The binder covers a patch of an N-acetyltransferase from Rheinheimera that is made of a short helical stretch near the start of the chain, the neighbouring strands and a little of a loop. Exposed hydrophobic side chains lie there beside polar and charged ones. The binder is an antibody Fv, with residues numbered sequentially along each chain. Every structure and effect described here comes from computer prediction rather than measurement.

Target sequence, which may be one domain of the protein: MQVQHQIPQCCFIYQAEGAEARLEYRLFQAQGQPAVDLYHTFVPPEFRGQGIAALLTTAALEWARQQHLQIHASCSYVARQLEVSGKN

Starting Fv: VH: QVQLQESGPGLVKPSETLSLTCAVSGYSISSGNLWGWIRQPPGKGLEWIGSIYHNGSTAYNPSLKSRVTISVDTSKNQFSLKLSSVTAADTAVYYCAGIYLFIEGVLNWGQGTLVTVSS VL: QSVLTQPPSVSAAPGQKVTISCSGSSSNSGGYYVSWYQQLPGTAPKLLIYDNSKRPSGIPDRFSGSKSGTSATLGITGLQTGDEADYYCGTKDRSLGYVFGGGTKLEIK

Structure prediction before any mutation:
Amino acid sequence: MQVQHQIPQCCFIYQAEGAEARLEYRLFQAQGQPAVDLYHTFVPPEFRGQGIAALLTTAALEWARQQHLQIHASCSYVARQLEVSGKN
Amino acid sequence: QVQLQESGPGLVKPSETLSLTCAVSGYSISSGNLWGWIRQPPGKGLEWIGSIYHNGSTAYNPSLKSRVTISVDTSKNQFSLKLSSVTAADTAVYYCAGIYLFIEGVLNWGQGTLVTVSS
Amino acid sequence: QSVLTQPPSVSAAPGQKVTISCSGSSSNSGGYYVSWYQQLPGTAPKLLIYDNSKRPSGIPDRFSGSKSGTSATLGITGLQTGDEADYYCGTKDRSLGYVFGGGTKLEIK
């Protein structure tokens, strides 16, 4: 079960059985500071109920923290996950 | 100041491979960014060909993907384009480009080099 | 032709204002930030506007950008003869990678 980070496409993907889930992001400058917006998560019906959205989100957040990016979440799933975790 | 300079043959025969190199100065390719190729047929608009990150991962325009290879040589601070099986439709000015990830746009452009496909 | 539609040309007198439109879809300009590029005659393009509305250092504030839905607009006020150029919008597309509009020639008359 591997999440792949496709940097030129600005996404994290998970592929299995001919289906693909993905989390899309956009890098930008927030008042001169490097930032990332995690703005779209797609999980196909084949993967529902398997925690794939959480897997993608965890990978993206870990990467963003390692890169010292200010984290924004216009995707409601990711925003809710950040609120519940209490992590900054 | 970041500078990009295209080099390669200006004339390519039909069915052969167009091959260009971009030399980057004033910035290390290994420091980040995407590096890409964009072309413009004479009197026409711009077409993105593809991009590469310094770890070798690529994205290509789907209409060209079967014929395009973009490569990077970090030791020479260069990246390259190969476009196979060219026809007259591939005649264009070819620009190498620096694509700054944090603006999702083409920040740096080379001066462009005309490549003509002709017998 | 291009999935981003621009008018082929616009014209105005020095000192006036013009707008240039860029119309896309939910697969591109509706979901991604739009950039604008200026291509002066005989030169490579340069970045004029990014993130829909932001100017790189060195671009005067008489250049502006906006986006509403799938439509982006470049505005140029106080037109000068040196503004005569081709203008392209560009954005990501979910399936096509990066796409440019067909270009708009600005003529100063």
């Amino acid at each position: 079960m591997q999440v792949q980070h496709q940097i030129p496409q600005c996404c994290f993907i998970y592929q299995a059985e001919g289906a693909e889930a993905r989390l899309e992001y956009r890098l930008f400058q927030a008042q001169g500071q490097p930032a990332v917006d995690l703005y779209h998560t797609f999980v196909p019906p084949e993967f529902r109920g398997q925690g794939i959205a959480a897997l993608l989100t965890t990978a993206a957040l870990e990467w963003a923290r390692q890169q010292h990016l200010q984290i924004h979440a216009s995707c409601s799933y990711v925003a809710r996950q950040l609120e519940v975790s209490g992590k900054n | 100041q970041v500078q990009l300079q295209e080099s390669g043959p200006g004339l390519v025969k039909p069915s052969e491979t167009l091959s260009l190199t971009c030399a980057v100065s004033g910035y290390s390719i290994s420091s980040g960014n995407l590096w890409g190729w964009i072309r413009q047929p004479p009197g026409k608009g711009l077409e993105w060909i593809g991009s590469i990150y310094h770890n070798g991962s690529t994205a290509y325009n789907p209409s060209l993907k079967s014929r395009v290879t973009i490569s990077v040589d970090t030791s020479k601070n260069q990246f390259s384009l190969k476009l196979s099986s060219v026809t007259a439709a591939d005649t264009a000015v070819y620009y190498c480009a620096g694509i700054y990830l944090f603006i999702e746009g083409v920040l740096n452009w080379g001066q462009g080099t005309l490549v003509t496909v002709s017998s | 032709q291009s999935v981003l539609t621009q008018p082929p040309s616009v014209s105005a007198a020095p000192g006036q204002k013009v707008t240039i439109s860029c119309s896309g879809s939910s697969s591109n300009s509706g979901g991604y930030y739009v950039s604008w590029y200026q291509q002066l005659p005989g030169t490579a393009p340069k970045l004029l506007i990014y993130d829909n509305s932001k100017r790189p250092s060195g671009i005067p504030d008489r250049f502006s950008g906006s986006k509403s839905g799938t439509s982006a607009t470049l505005g140029i006020t106080g037109l000068q003869t040196g503004d005569e150029a081709d203008y392209y919008c560009g954005t990501k597309d979910r399936s096509l990678g990066y796409v440019f509009g067909g270009g708009t020639k600005l003529e100063i008359k």

In the starting model, heavy-chain CDR-H1 and CDR-H2 cover the target's helical Ile7, Pro8 and Gln9, while CDR-H3 lies over the strands around Leu27. The light chain faces the target's Glu24, Arg26, Gln29 and Tyr39. Each mutant is made from the best design so far, the incumbent, and is compared with it.

The first mutant is heavy-chain Leu101Pro, in CDR-H3, where the leucine rests against the target's Leu27. The change is predicted to hurt binding. The mutant cannot be placed on the target with confidence, so its contacts are unknown. Proline shortens the side chain and restricts the backbone, and either could disturb the way this loop meets the strand. The starting design remains the incumbent.

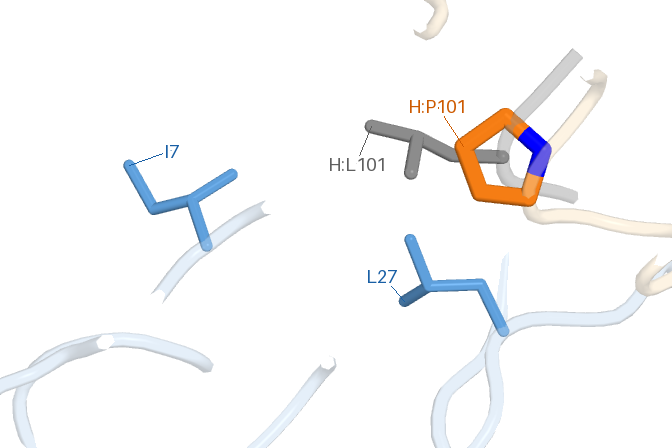
Heavy-chain Leu101Pro beside target Ile7 and Leu27, with the old side chain in gray, the new one in orange and the target's residues in blue. In every panel, a dashed line is a polar contact in that particular model; the discussion ignores those that don't recur across predictions.

Heavy-chain Leu101Ile replaces the same leucine, and its contact with target Leu27, with an isomer. Predicted affinity for this variant goes down. Again no reliable pose emerges. Isoleucine is just as hydrophobic but branches next to the backbone, which suggests that shape and reach matter here. Leucine stays.

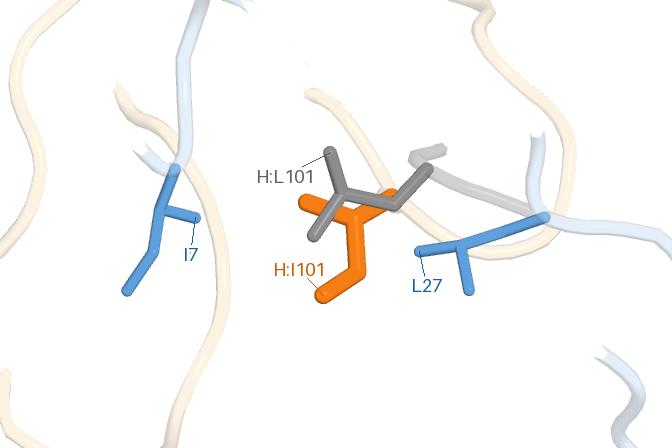
Heavy-chain Leu101Ile, shown with target Ile7 and Leu27.

Light-chain Lys54Thr alters a CDR-L2 lysine that hydrogen bonds to the backbone of target Gln29. Computed binding to the target is essentially unaltered. The shorter threonine keeps no consistent contact, so the lysine's bond seems to be worth little, as is common for a flexible side chain that water can satisfy equally well. The mutation is not kept.

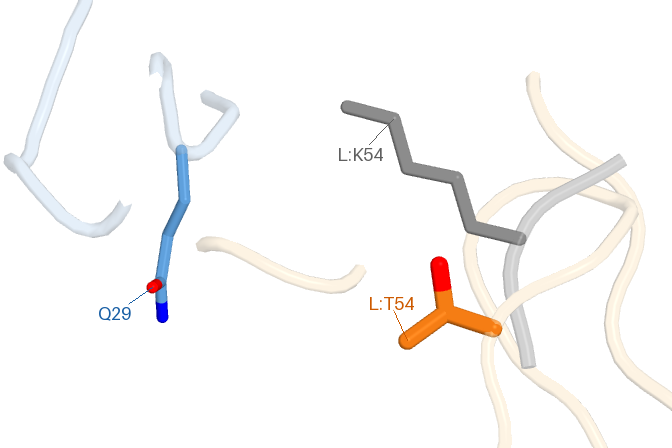
Light-chain Lys54Thr, shown with target Gln29.

Heavy-chain Leu34Asp puts an acid in CDR-H1, where the leucine lies against the ring of target Pro8. The change is expected to hurt binding. The model gives no dependable arrangement of the complex. A proline ring offers a carboxylate nothing to pair with, and aspartate is also shorter than leucine, so lost nonpolar packing is a likely cause. The incumbent is unchanged.

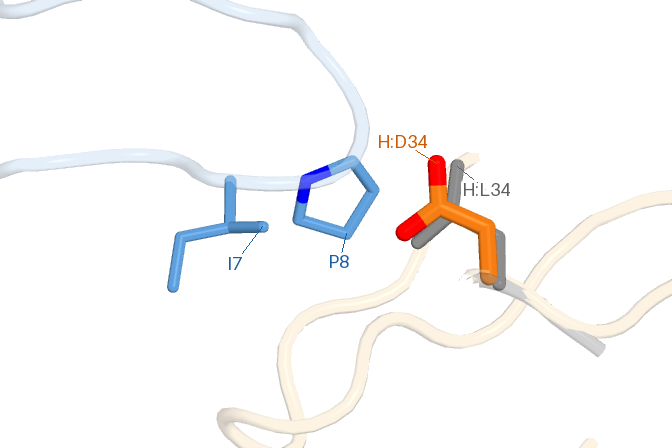
Heavy-chain Leu34Asp, laid onto the earlier design's pose, with target Ile7 and Pro8.

Heavy-chain Tyr100Leu changes a CDR-H3 tyrosine that has no stable contact with the target in the incumbent. Predicted affinity falls. The mutant's position on the target is uncertain, and the incumbent's contacts do not explain the loss. The aromatic ring may support the loop that presents the next two residues. Tyrosine is retained.

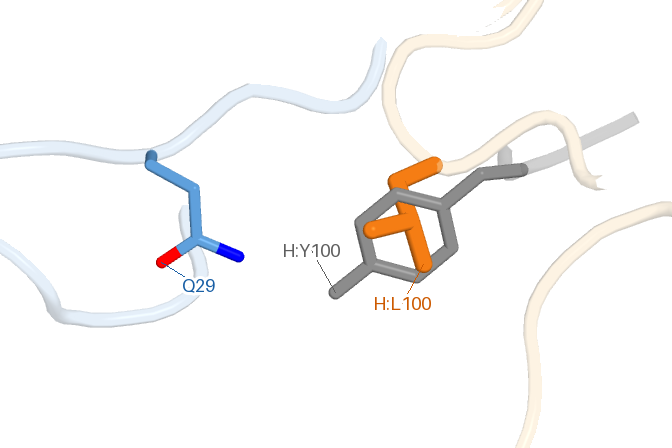
Heavy-chain Tyr100Leu, shown with target Gln29.

Heavy-chain Phe102Val acts on the CDR-H3 residue that sits among the target's Leu27, Phe28, Pro34 and Leu69. The computation gives weaker binding to the target. It yields no trustworthy pose for the valine. Those target residues form a broad hydrophobic surface, which a small branched side chain probably cannot cover as a flat ring does. Phenylalanine stays.

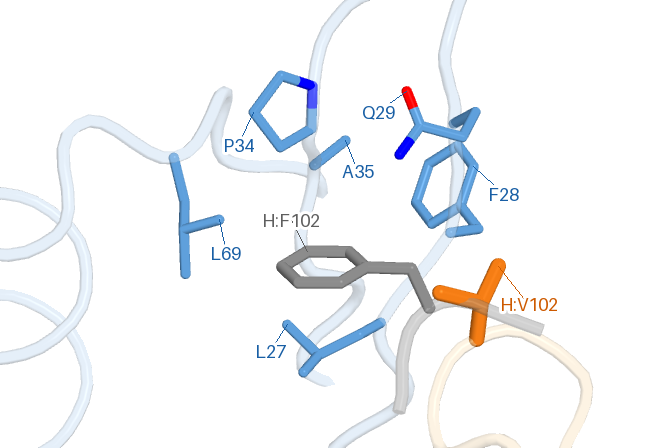
Heavy-chain Phe102Val, shown with target Leu27, Phe28, Gln29, Pro34, Ala35 and Leu69.

Heavy-chain Ala59Thr enlarges a CDR-H2 residue whose alanine touches target Gln9. The mutation is predicted to harm binding. How the mutant would dock is unresolved. The backbone of neighbouring heavy-chain Thr58 hydrogen bonds to the same glutamine, so the chains approach closely here, and threonine's extra bulk may hold them apart. The starting design is still the incumbent.

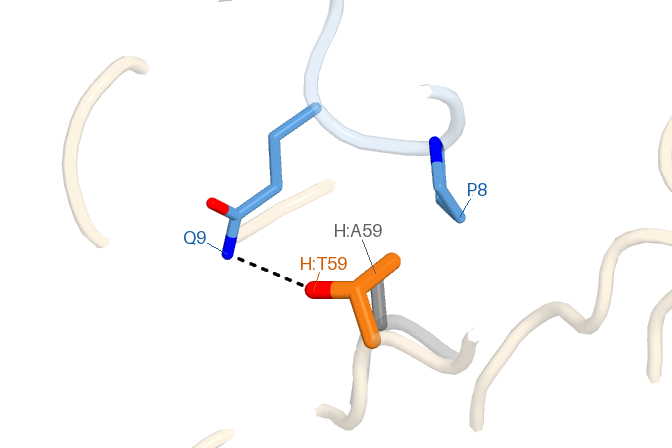
Heavy-chain Ala59Thr, shown with target Pro8 and Gln9.

Heavy-chain Leu101Met returns to the CDR-H3 leucine that meets target Leu27. Predicted affinity for the variant goes up. Methionine keeps the contact with Leu27 and also reaches target Ile7, bridging the strand and the helical stretch. A long, flexible, unbranched hydrophobe appears to suit this gap, which would also account for the poorer showing of proline and isoleucine, both compact near the backbone. This mutant becomes the incumbent.

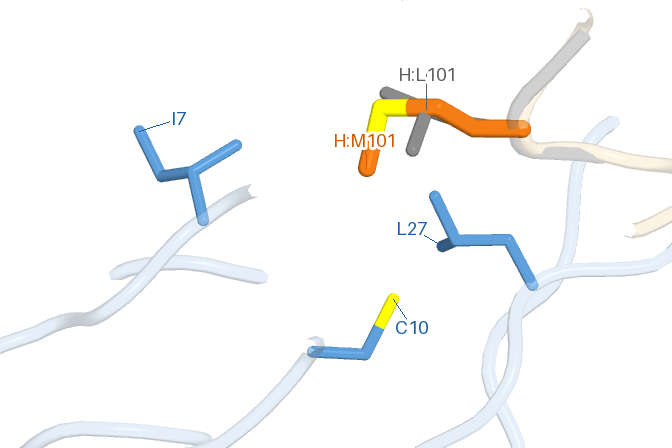
Heavy-chain Leu101Met, shown with target Ile7, Cys10 and Leu27.

On that background, heavy-chain Leu34Val shortens the CDR-H1 side chain that lies against target Pro8. Computed binding is much weaker. No convincing placement is found. Valine is nonpolar, so charge cannot be the common reason that it and aspartate both fall short. More likely the position needs leucine's hydrophobic tip at the right distance to meet the proline. Leucine is kept.

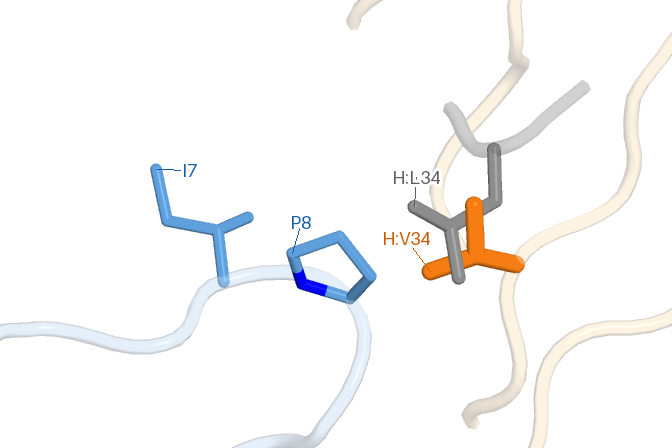
Heavy-chain Leu34Val, shown with target Ile7 and Pro8.

Light-chain Tyr32Trp enlarges a CDR-L1 aromatic residue that, in the incumbent, hydrogen bonds to target Tyr39. The change is predicted to be roughly neutral for binding. Tryptophan leans on Tyr39 without the hydrogen bond, and elsewhere heavy-chain Met101 loses touch with target Ile7. The new packing may just offset those losses, and the site seems to accept more than one large side chain. The mutation is not carried forward.

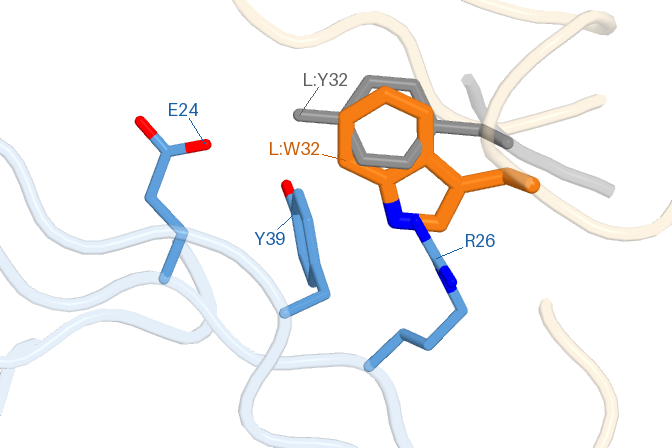
Light-chain Tyr32Trp, shown with target Glu24, Arg26 and Tyr39.

Heavy-chain Phe102Ile tries another side chain at the CDR-H3 position cradled by target Leu27, Phe28, Pro34 and Leu69. Predicted affinity drops sharply. The mutant has no well-defined pose. Together with valine, this suggests that a branched aliphatic group lacks the length and flat face needed to span the patch. The incumbent stands.

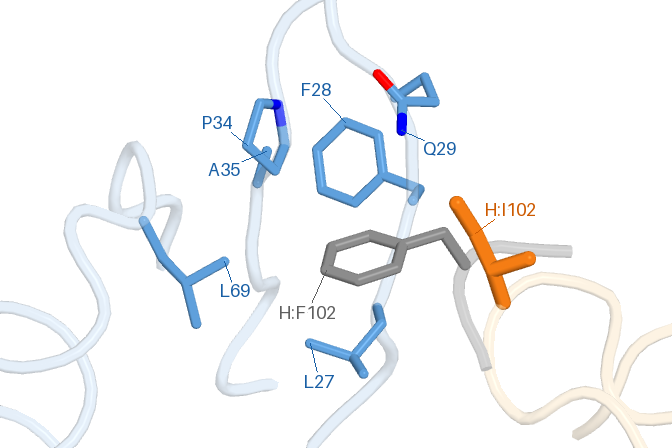
Heavy-chain Phe102Ile, shown with target Leu27, Phe28, Gln29, Pro34, Ala35 and Leu69.

Heavy-chain Tyr53Val removes the CDR-H2 ring that rests on target Ile7. The model indicates far weaker binding to the target. It cannot settle on a complex. Valine probably falls short of Ile7 and leaves a gap where the ring covered a hydrophobic side chain. Tyrosine stays.

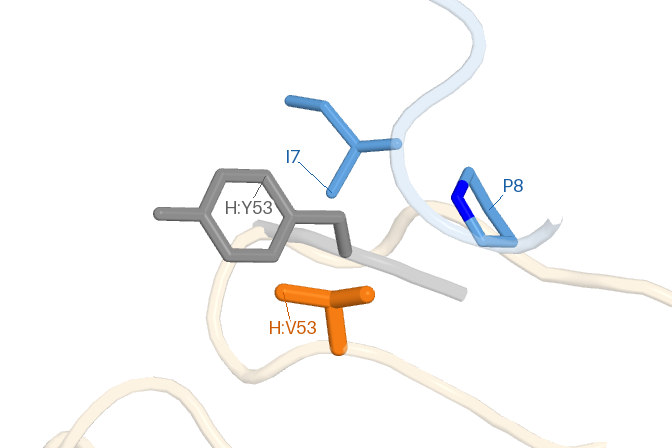
Heavy-chain Tyr53Val, shown with target Ile7 and Pro8.

Light-chain Arg94Lys swaps one base for another in CDR-L3, where the arginine forms a salt bridge with target Glu24. The change is predicted to hurt binding badly. No reliable pose is available for the lysine. Since the charge is preserved, the likely difference is geometry: arginine reaches farther, and its flat guanidinium group can engage both oxygens of a carboxylate. Arginine is retained.

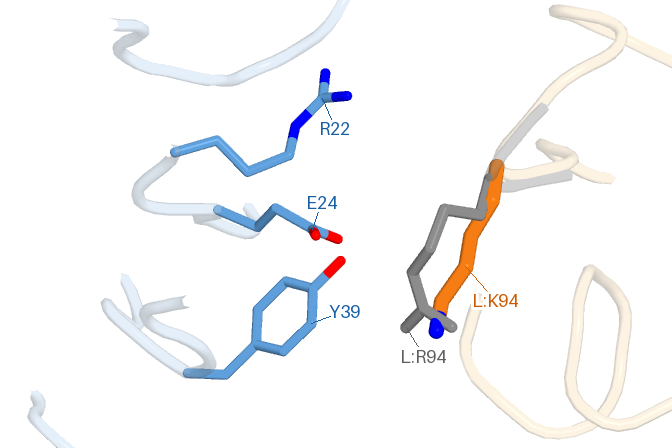
Light-chain Arg94Lys, shown with target Arg22, Glu24 and Tyr39.

Heavy-chain Ser57Met lengthens a CDR-H2 residue that only grazes target Ile7 and Pro8 in the incumbent. Predicted affinity stays about the same. Methionine does settle against both residues, but the binder already covers them with other side chains, and the extra contact may only repay the cost of ordering a flexible one. Serine stays.

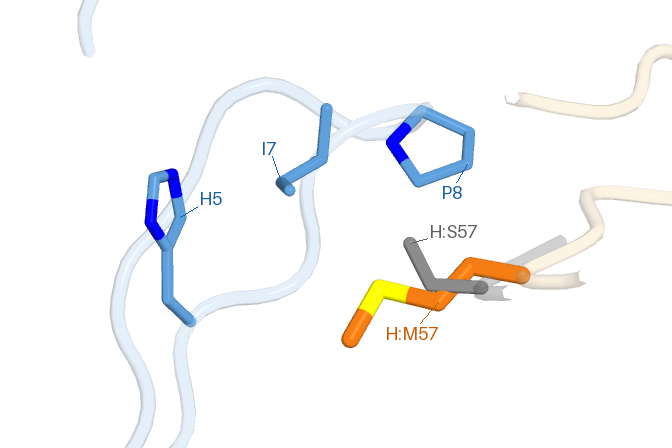
Heavy-chain Ser57Met, shown with target His5, Ile7 and Pro8.

Light-chain Gly31Ile adds a side chain in CDR-L1, where the glycine's backbone hydrogen bonds to target Arg26. Computed binding to the target is tighter. Isoleucine keeps that backbone bond and adds no new target contact, so the contacts do not explain the gain. One possibility is that replacing glycine stiffens the loop in a useful conformation. This mutant becomes the incumbent, carrying heavy-chain Leu101Met with it.

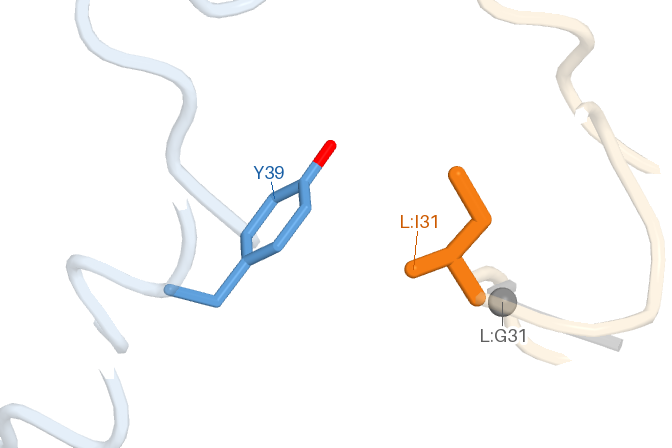
Light-chain Gly31Ile, shown with target Tyr39.

Light-chain Tyr32Arg changes the adjacent residue, whose tyrosine now both hydrogen bonds to target Tyr39 and lies against it. The change is predicted to help binding. Arginine preserves both interactions, although it brings a positive charge close to target Arg26. Meanwhile, light-chain Asp51 gains a salt bridge with Arg26, and heavy-chain Glu104 comes to rest against that target residue. These acids may offset the repulsion, and the better fit around Arg26 could be the source of the gain. Tyrosine, tryptophan and arginine can all lay a flat group on Tyr39, which may be why each is accommodated. This mutant becomes the incumbent.

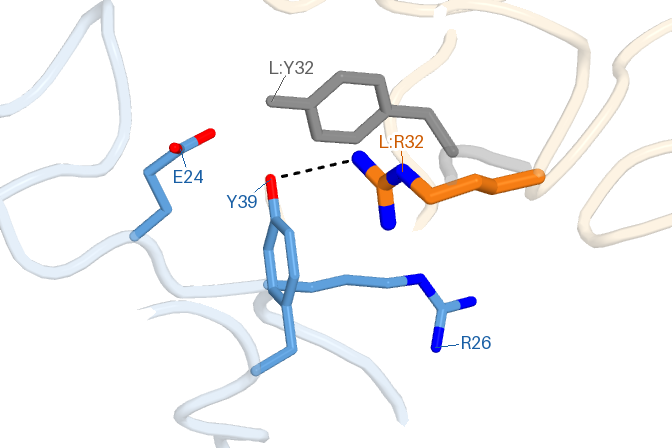
Light-chain Tyr32Arg, shown with target Glu24, Arg26 and Tyr39.

The best design overall combines heavy-chain Leu101Met with light-chain Gly31Ile/Tyr32Arg. It is predicted to bind far better than the starting Fv, although its modelled interface is only moderately confident. In that model, heavy-chain Tyr100 hydrogen bonds to target Gln29, and light-chain Lys92 bonds to the backbone of target Gln9 and touches Cys10.

Final Fv: VH: QVQLQESGPGLVKPSETLSLTCAVSGYSISSGNLWGWIRQPPGKGLEWIGSIYHNGSTAYNPSLKSRVTISVDTSKNQFSLKLSSVTAADTAVYYCAGIYMFIEGVLNWGQGTLVTVSS VL: QSVLTQPPSVSAAPGQKVTISCSGSSSNSGIRYVSWYQQLPGTAPKLLIYDNSKRPSGIPDRFSGSKSGTSATLGITGLQTGDEADYYCGTKDRSLGYVFGGGTKLEIK

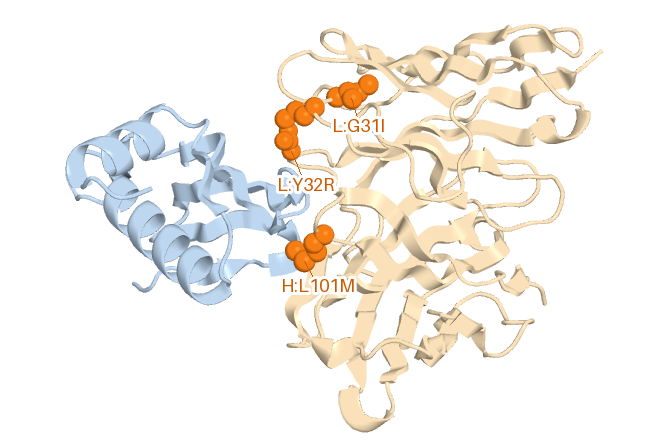
The whole final complex, with the target in pale blue, the binder in pale orange and the side chains that differ from the start as orange spheres.

For this target, the predictions favor hydrophobic side chains with enough reach to cover both the helical stretch and the strands. On the heavy chain, that means Phe102 on the target's Leu27, Phe28, Pro34 and Leu69, a flexible Met101 between Ile7 and Leu27, Tyr53 on Ile7 and Leu34 on Pro8. They also favor keeping heavy-chain Tyr100, and a small residue at heavy-chain 59 beside target Gln9.

On the polar side, the predictions favor light-chain Arg94 against target Glu24, and the final model places light-chain Asp51 and heavy-chain Glu104 in salt bridges with target Arg26. Light-chain 32 does best with arginine against target Tyr39, tested only alongside Ile31, which itself outperforms glycine. Light-chain 54 and heavy-chain 57 make little difference with the replacements tried. The changes to avoid, by these predictions, are shorter or beta-branched side chains at the main hydrophobic contacts, proline at heavy-chain 101, an acid facing target Pro8, added bulk at heavy-chain 59, and lysine in place of the arginine that holds target Glu24.